Client: How does this minibinder sit on its target, a polyketide cyclase from Nitrososphaerota?

Target: MVRVTSSKIIDLSQEKIFSGIKDIGKLPTLFPDKYKSFCILEQSDSYILTDEIVSISGKEIKQKVKHTLEPNRMLKSEIIDGDTKGTILVIELNPKSNSRTEIKIDVDIKFGKLGTIFGVFAKHKIKNEINNLIDHFAKTE

Starting design: MLDLAERTAKKEVKKLKGSKDNPLKKIRMKYERHDDGTRTLQVLYRQKADGKNYAVYVKVVKDKDGKERPTARLKELTEEELEEEEEQ

Predicted structure:
């Protein structure tokens, strides 16, 4: 099991940042080599269900992901089916002021049959992806 | 590639008369990257006021110079056709 955490203070309101976070359909744009298939099966204001095929180190991994949203505060993404079932990503927004917000991303990865040694090698890549995601949310659109 | 596909799909949706006054609700999105380098995007929509359903199908290929070339079509779906698309 591998845990990765990153955070950054952003000069945007939590509402502005969350509007980008909840648009999970942009994930294949942000990570074009990662996603072979990305399908939004169900979507509401508090709940999104996706079927995905992701490529990690040349291996294709099928996964079903449940995304739970608390408006302006949190996105939780849990892999509920697939080889990495039990993996959880949490994005939390903590306001520092009306125009300043801390983004914190915590990832807890279950590799299943991939093993712990491979997980140590993957930790740097996951940290980089998290930091790229934070940097994306830091840019206003 | 997906960003281009999404912009192309939105362009097709804007061709529907009254789409600004009768907005379409996106009910499903499916993106795929194929082994030949082709990328496809399917978006299913429901038009709220009249209950009509639409699918937009976008295909993006790279030419030999690496330029991305999108094609798209829009199709009105019956309820039966919508259910078949959702089962895929």
């Amino acid at each position: 099991m591998v845990r990765v955490t990153s955070s950054k203070i952003i000069d945007l309101s939590q509402e502005k940042i969350f509007s980008g976070i909840k648009d999970i359909g942009k994930l294949p744009t942000l990570f074009p080599d990662k996603y072979k298939s990305f399908c939004i099966l169900e979507q509401s204001d508090s709940y999104i269900l996706t079927d995905e095929i992701v490529s990690i180190s040349g291996k294709e991994i099928k996964q079903k992901v449940k995304h739970t949203l608390e408006p302006n505060r949190m996105l939780k993404s849990e892999i509920i089916d697939g080889d990495t079932k039990g993996t959880i990503l949490v994005i939390e927004l903590n306001p520092k002021s009306n125009s300043r917000t801390e983004i914190k991303i915590d990832v807890d990865i279950k590799f299943g049959k991939l093993g712990t040694i491979f997980g140590v090698f993957a930790k740097h890549k996951i940290k980089n992806e998290i930091n790229n995601l934070i940097d994306h949310f830091a840019k206003t659109e | 590639m997906l960003d281009l596909a999404e912009r192309t799909a939105k362009k097709e949706v804007k061709k529907l008369k009254g789409s600004k006054d009768n907005p379409l609700k996106k009910i499903r999105m499916k993106y795929e990257r194929h082994d030949d380098g082709t990328r496809t995007l399917q978006v299913l929509y429901r038009q709220k006021a009249d209950g009509k359903n639409y699918a937009v199908y976008v295909k993006v290929v790279k030419d030999k110079d690496g330029k991305e070339r999108p094609t798209a079509r829009l199709k009105e779906l019956t309820e039966e056709e919508l259910e078949e698309e959702e089962e895929q």

Consultant: Every structure and binding effect here is computed, not measured. The binder's first strand pairs with a target strand, with backbone hydrogen bonds from M29, Y31 and R33 to the target's I40, F38 and K36. Near the binder's N-terminus, L2 rests on a target helix, while D3 and E6 form salt bridges to that helix's K26. Binder D35 pairs with the target's K36.

Client: What does R28→S/Y31→D/R33→A do to the binder? R28 lies against the target's C39, Y31 against its P28, and R33 against its K36.

Consultant: Predicted binding is far weaker, and no reliable pose emerges. Shortening all three side chains probably strips away too much contact surface, though the blame can't be divided.

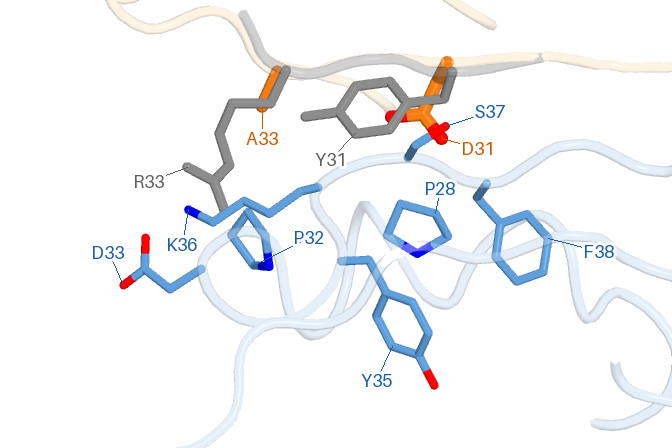
Binder swaps Y31→D/R33→A near the target's P28, K36 and F38, with old side chains gray, new ones orange and target residues blue. In every panel, a dashed line is a polar contact in that particular model; the text follows the consensus of the predictions, so the two can differ.

Client: And M1→P/K26→L? Neither binder residue has a steady target contact.

Consultant: Predicted binding is improved, making this the best design so far. P1 makes no steady contact either, but L26 grazes the target's I40 and Q43. Leucine may suit the greasy I40 better than lysine does, although the swaps aren't separated.

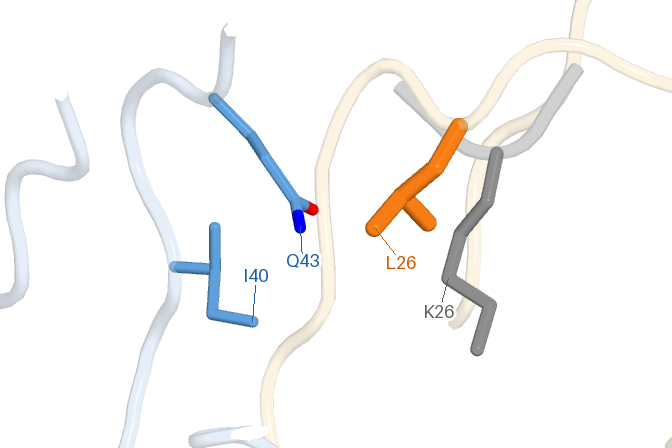
Binder swap K26→L beside the target's I40 and Q43.

Client: Building on that, L2→N/E6→D/Y31→M? L2 touches the target's P28 and T29, E6 its K26, and Y31 its P28.

Consultant: It is a better predicted binder, and all three swaps carry forward. N2 hydrogen-bonds to the target's K26, D6 keeps the salt bridge, and M31 still covers P28. Binder D3 now meets the target's T29, and R33 gains contacts with its P28 and P32. A snugger fit along the helix may be responsible, but no single swap earns the credit.

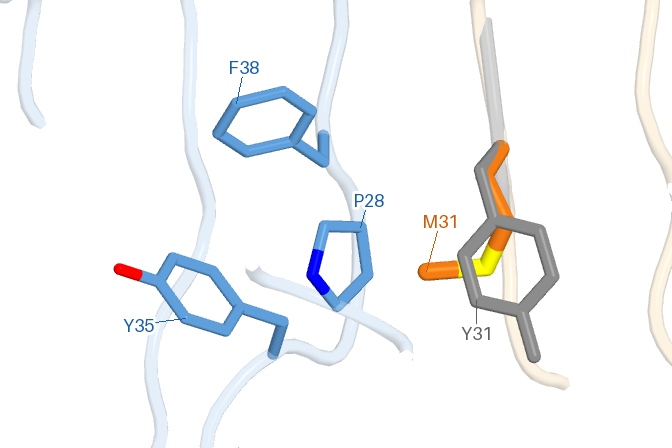
Binder swap Y31→M with the target's P28, Y35 and F38.

Client: What about K30→H/R33→L? K30 leans on the target's C39, and R33 hydrogen-bonds to the backbone of its P28, P32 and Y35.

Consultant: Predicted binding is reduced. H30 keeps C39 and adds a hydrogen bond to the target's S37. L33 retains the strand pairing but lacks arginine's polar tip, and binder L26 slips off I40. Either loss could contribute.

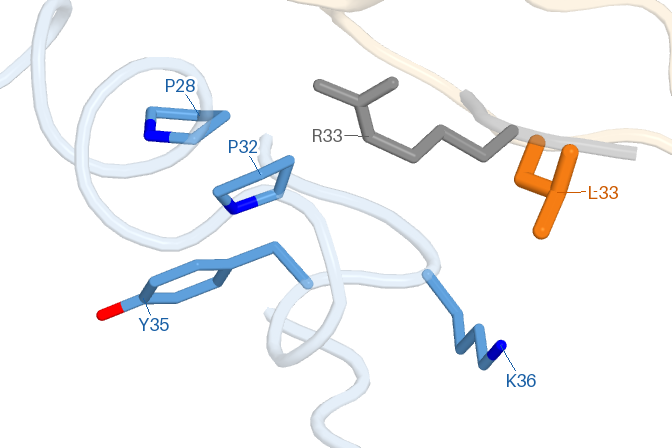
Binder swap R33→L with the target's P28, P32, Y35 and K36.

Client: How about D3→N/D6→N/R33→D? D3 touches the target's T29, D6 pairs with its K26, and R33 bonds to the backbone around its P32.

Consultant: That is a far poorer predicted binder, and its pose changes. N3 lands on the target's P32, N6 loses the salt bridge, and the new aspartate only brushes K36, without the backbone pairing. Changing charges at both the helix and the strand plausibly unseats the binder.

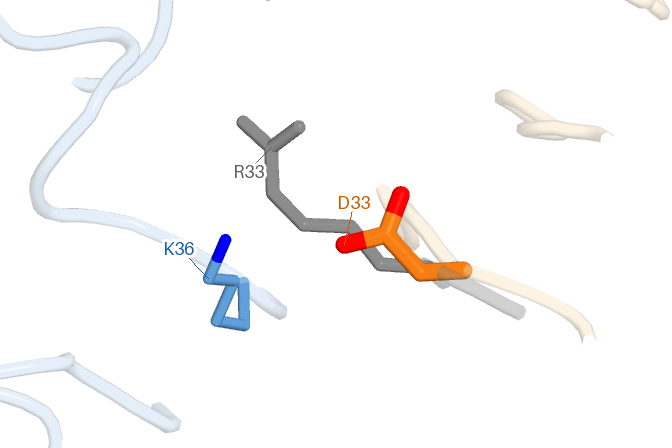
Binder swap R33→D near the target's K36, with the old binder laid onto the new pose.

Client: M29→I alone? The methionine nestles against the target's G25, F38 and I40.

Consultant: Predicted binding is much weaker, with no dependable pose. Both residues are hydrophobic, so shape is the likely issue. Methionine is long and flexible, whereas isoleucine branches next to the backbone and may not reach between the target's helix and strand.

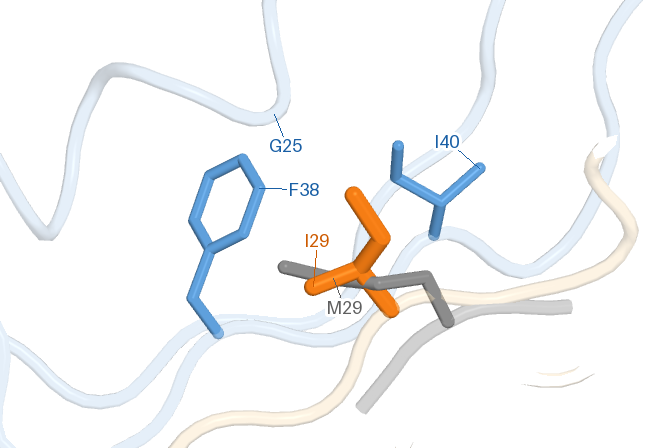
Binder swap M29→I with the target's G25, F38 and I40.

Client: And D3→A/R33→M? D3 sits on the target's T29, and R33 has those bonds around its P32.

Consultant: Predicted binding is essentially unchanged, so the swaps aren't kept. A3 hardly reaches T29, and M33 lies along the target's K36, preserving the backbone pairing. Binder N2 and E32 pick up the target's P28 and S37, perhaps compensating. Arginine's side-chain bonds appear dispensable here.

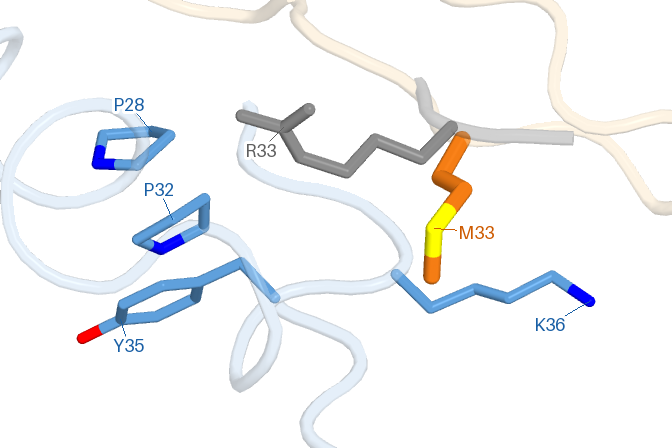
Binder swap R33→M with the target's P28, P32, Y35 and K36.

Client: What does M31→F do? M31 covers the target's P28 and pairs with the backbone of its F38.

Consultant: Predicted binding is stronger, and this becomes the best design so far. F31 keeps both contacts. Binder N2 gains a hydrogen bond to P28's backbone, while R33 loses several contacts. Aromatic rings stack well on proline, which may explain the gain from this lone swap.

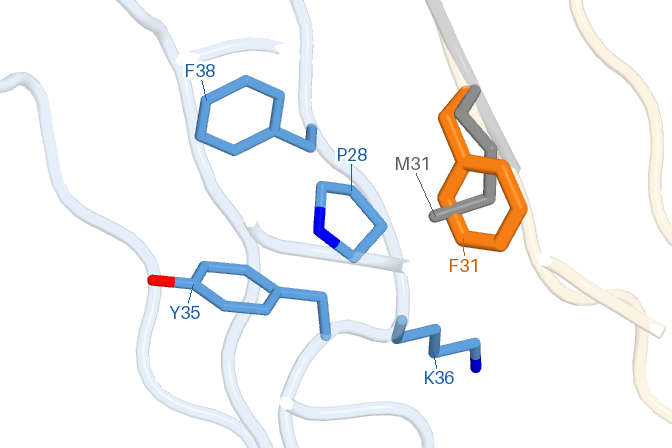
Binder swap M31→F with the target's P28, Y35, K36 and F38.

Client: Then N2→Y/D6→Q/R33→E? N2 contacts the target's P28, D6 its K26, and R33 its D33 and K36.

Consultant: Predicted binding is sharply reduced. Y2 lies over the target's P28 and T29, and E33 forms a salt bridge with K36, but Q6 can't keep the one with K26. Binder M29 also leaves G25, and F31 leaves P28. The new contacts apparently don't make up for that lost packing.

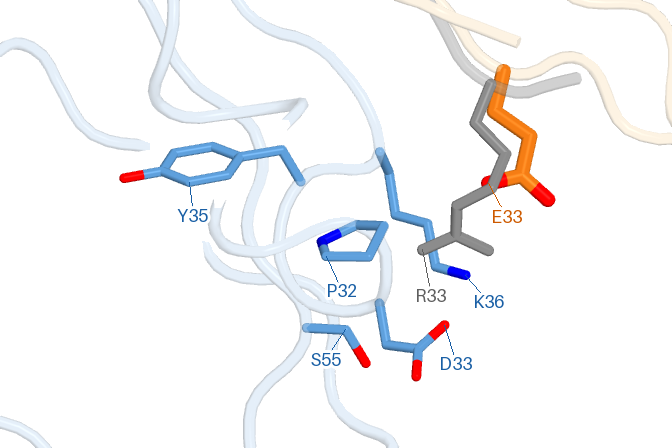
Binder swap R33→E with the target's P32, D33, Y35, K36 and S55.

Client: What of N2→L/A5→I/T71→S? N2 packs against and hydrogen-bonds to the target's P28; the others have no steady contact.

Consultant: This is a better predicted binder and takes over as the best design so far. L2 rests on the target's K26, I5 skims T29, and S71 makes no steady contact. Binder D6 trades its salt bridge for packing on K26 and a hydrogen bond to T29. Binder K10 is also no longer close to the target's K26, so less repulsion and more nonpolar contact may both help.

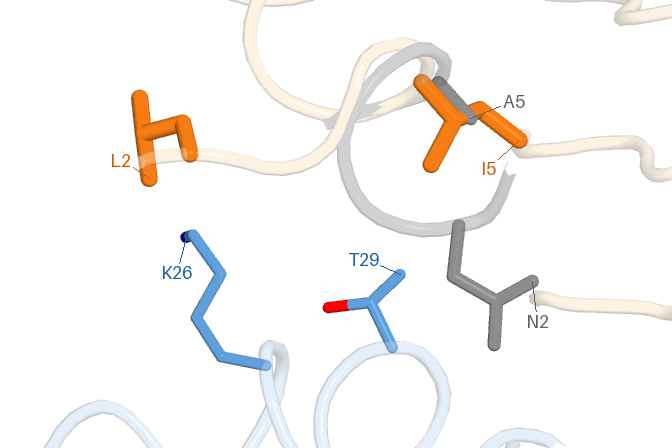
Binder swaps N2→L/A5→I near the target's K26 and T29, with the old binder laid onto the new pose.

Client: How does F31→Y/Q47→E fare? F31 sits on the target's P28, and Q47 has no steady partner.

Consultant: Predicted binding stays about level, so neither is kept. Y31 preserves the P28 packing and the backbone bond to the target's F38, and E47 finds no partner. The interface seems hardly to notice.

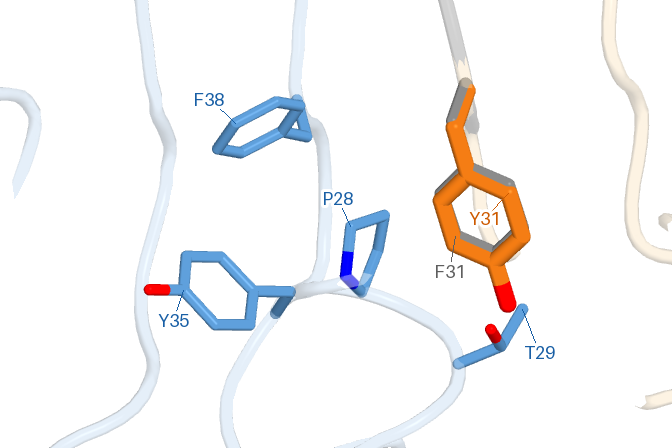
Binder swap F31→Y with the target's P28, T29, Y35 and F38.

Client: And F31→Y/A72→S, pairing the ring on the target's P28 with an alanine that has no steady contact?

Consultant: There is no real change in predicted binding. Tyrosine takes over phenylalanine's contacts, and S72 remains off the interface, presumably with little influence on it.

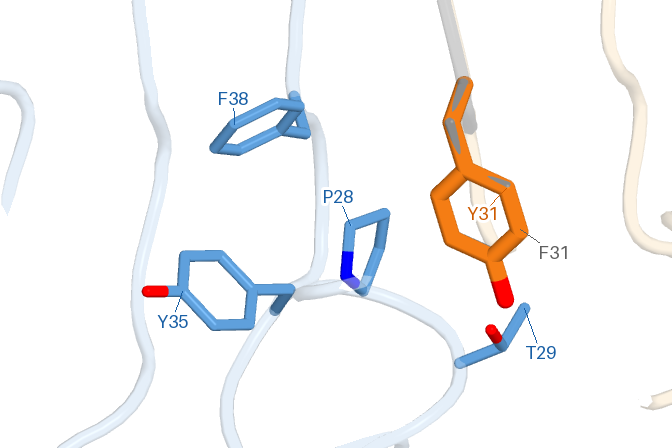
The target's P28, T29, Y35 and F38 around binder swap F31→Y.

Client: What about F31→Y by itself, on the target's P28?

Consultant: Predicted binding is about the same. With the swap isolated, tyrosine's hydroxyl adds no new contact. The ring that both residues share probably does the work.

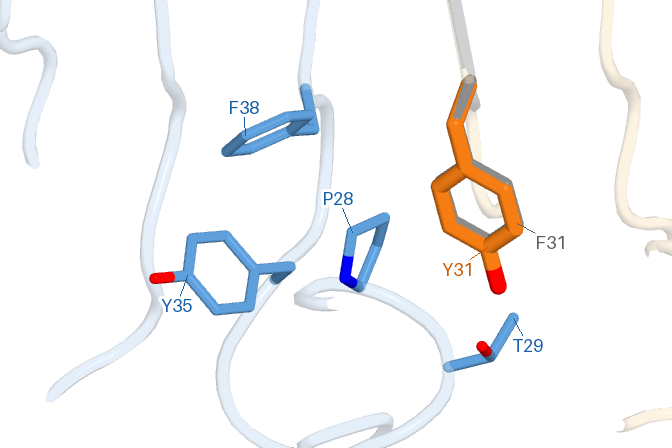
Binder swap F31→Y beside the target's P28, T29, Y35 and F38.

Client: F31→Y/D50→T? Besides the ring on the target's P28, that changes a loop residue with no steady contact.

Consultant: It is an equally good predicted binder, more or less. Y31 sits as before and T50 doesn't engage the target, so that loop's charge seems unimportant.

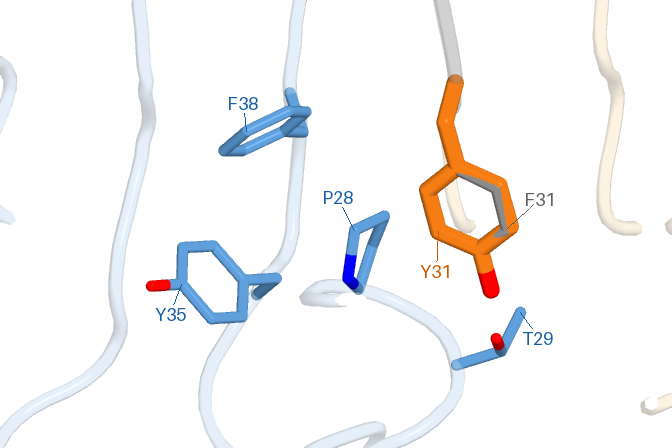
A close view of binder swap F31→Y and the target's P28, T29, Y35 and F38.

Client: And R28→V? The arginine lies against the target's C39.

Consultant: Predicted binding is weaker. V28 gives up C39 and only grazes the target's I40 and L41, although binder F31 gains packing on F38. Valine suits strands, but is probably too short to replace arginine's long carbon stem.

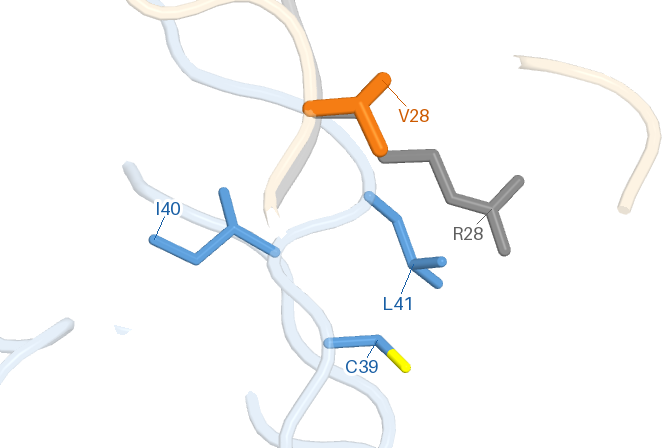
Binder swap R28→V with the target's C39, I40 and L41.

Client: What happens with K14→R/F31→Y? K14 has no steady target contact, and F31 covers the target's P28.

Consultant: Predicted binding holds roughly steady. R14 keeps the positive charge without engaging the target, and Y31 keeps the ring's contacts, so little shift would be expected.

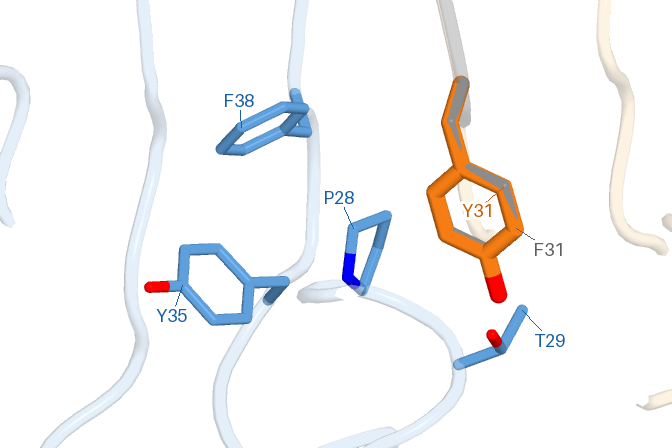
Binder swap F31→Y near the target's P28, T29, Y35 and F38.

Client: And L2→V/I27→N/E32→D? L2 rests on the target's K26, I27 brushes its I40 and L41, and E32 brushes its K36 and S37.

Consultant: That makes a poorer predicted binder. D32 hydrogen-bonds to the target's S37 and N27 stays marginal, but V2 loses K26 and binder L26 loses Q43. Reduced packing is a plausible cause, though no swap is isolated.

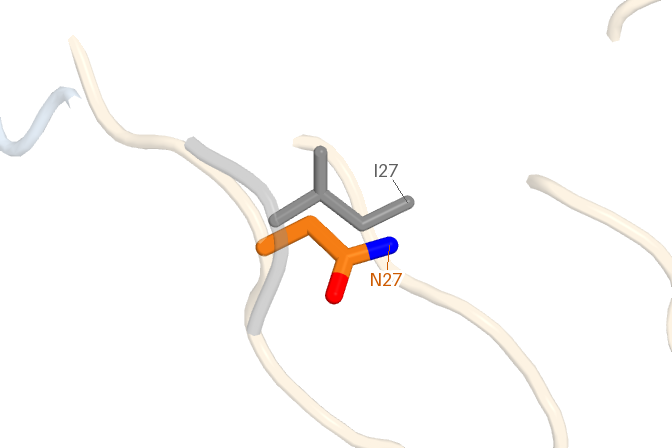
Binder swap I27→N, with no target residue close enough to be drawn.

Client: How about I27→L/F31→Y? I27 skims the target's I40 and L41, and F31 lies on its P28.

Consultant: Predicted binding is practically unchanged. L27 makes the same glancing contacts and Y31 the same packing, which suggests that this edge accepts either aliphatic shape.

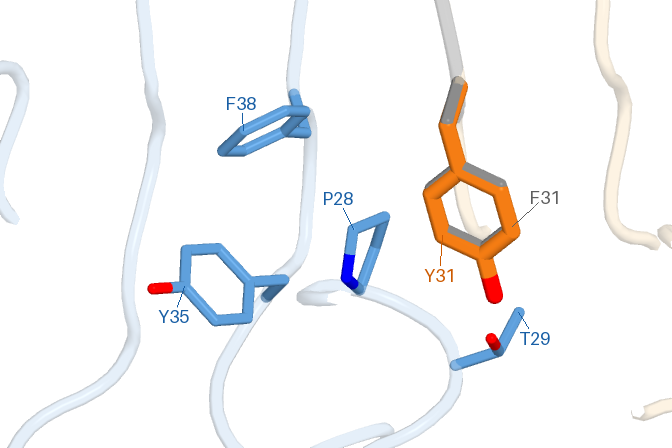
Binder swap F31→Y shown with the target's P28, T29, Y35 and F38.

Client: Which design is best overall?

Consultant: The one completed by N2→L/A5→I/T71→S. Relative to the start it carries M1→P/A5→I/E6→D/K26→L/Y31→F/T71→S, with position 2 back to leucine. Its predicted binding is far stronger, and its interface is modelled with confidence.

Final design: PLDLIDRTAKKEVKKLKGSKDNPLKLIRMKFERHDDGTRTLQVLYRQKADGKNYAVYVKVVKDKDGKERPSARLKELTEEELEEEEEQ

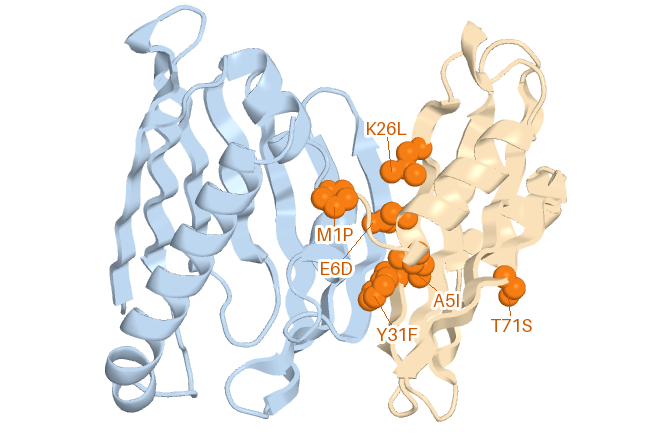
The whole final complex, with the target pale blue, the binder pale orange and side chains that differ from the start as orange spheres.

Client: So what does this target want from a binder?

Consultant: The predictions favor a strand whose positions 29, 31 and 33 pair with the backbone of the target's I40, F38 and K36. The clearest side-chain preferences are flexible methionine at 29, reaching the target's G25, F38 and I40, and an aromatic ring at 31, phenylalanine or tyrosine, over its P28. Position 28 favors a long side chain such as arginine against the target's C39, while 33 appears to accept arginine or methionine.

With less certainty, since the swaps come in groups, the predictions favor leucine at binder position 26 against the target's I40 and Q43, and leucine at 2 with aspartate at 6 against its helix at K26 and T29. They argue against isoleucine at 29, valine at 28 and shortening several strand side chains at once. An acid at 33 combined with a neutral amide at 6 is also best avoided, though the effects of those changes aren't separated.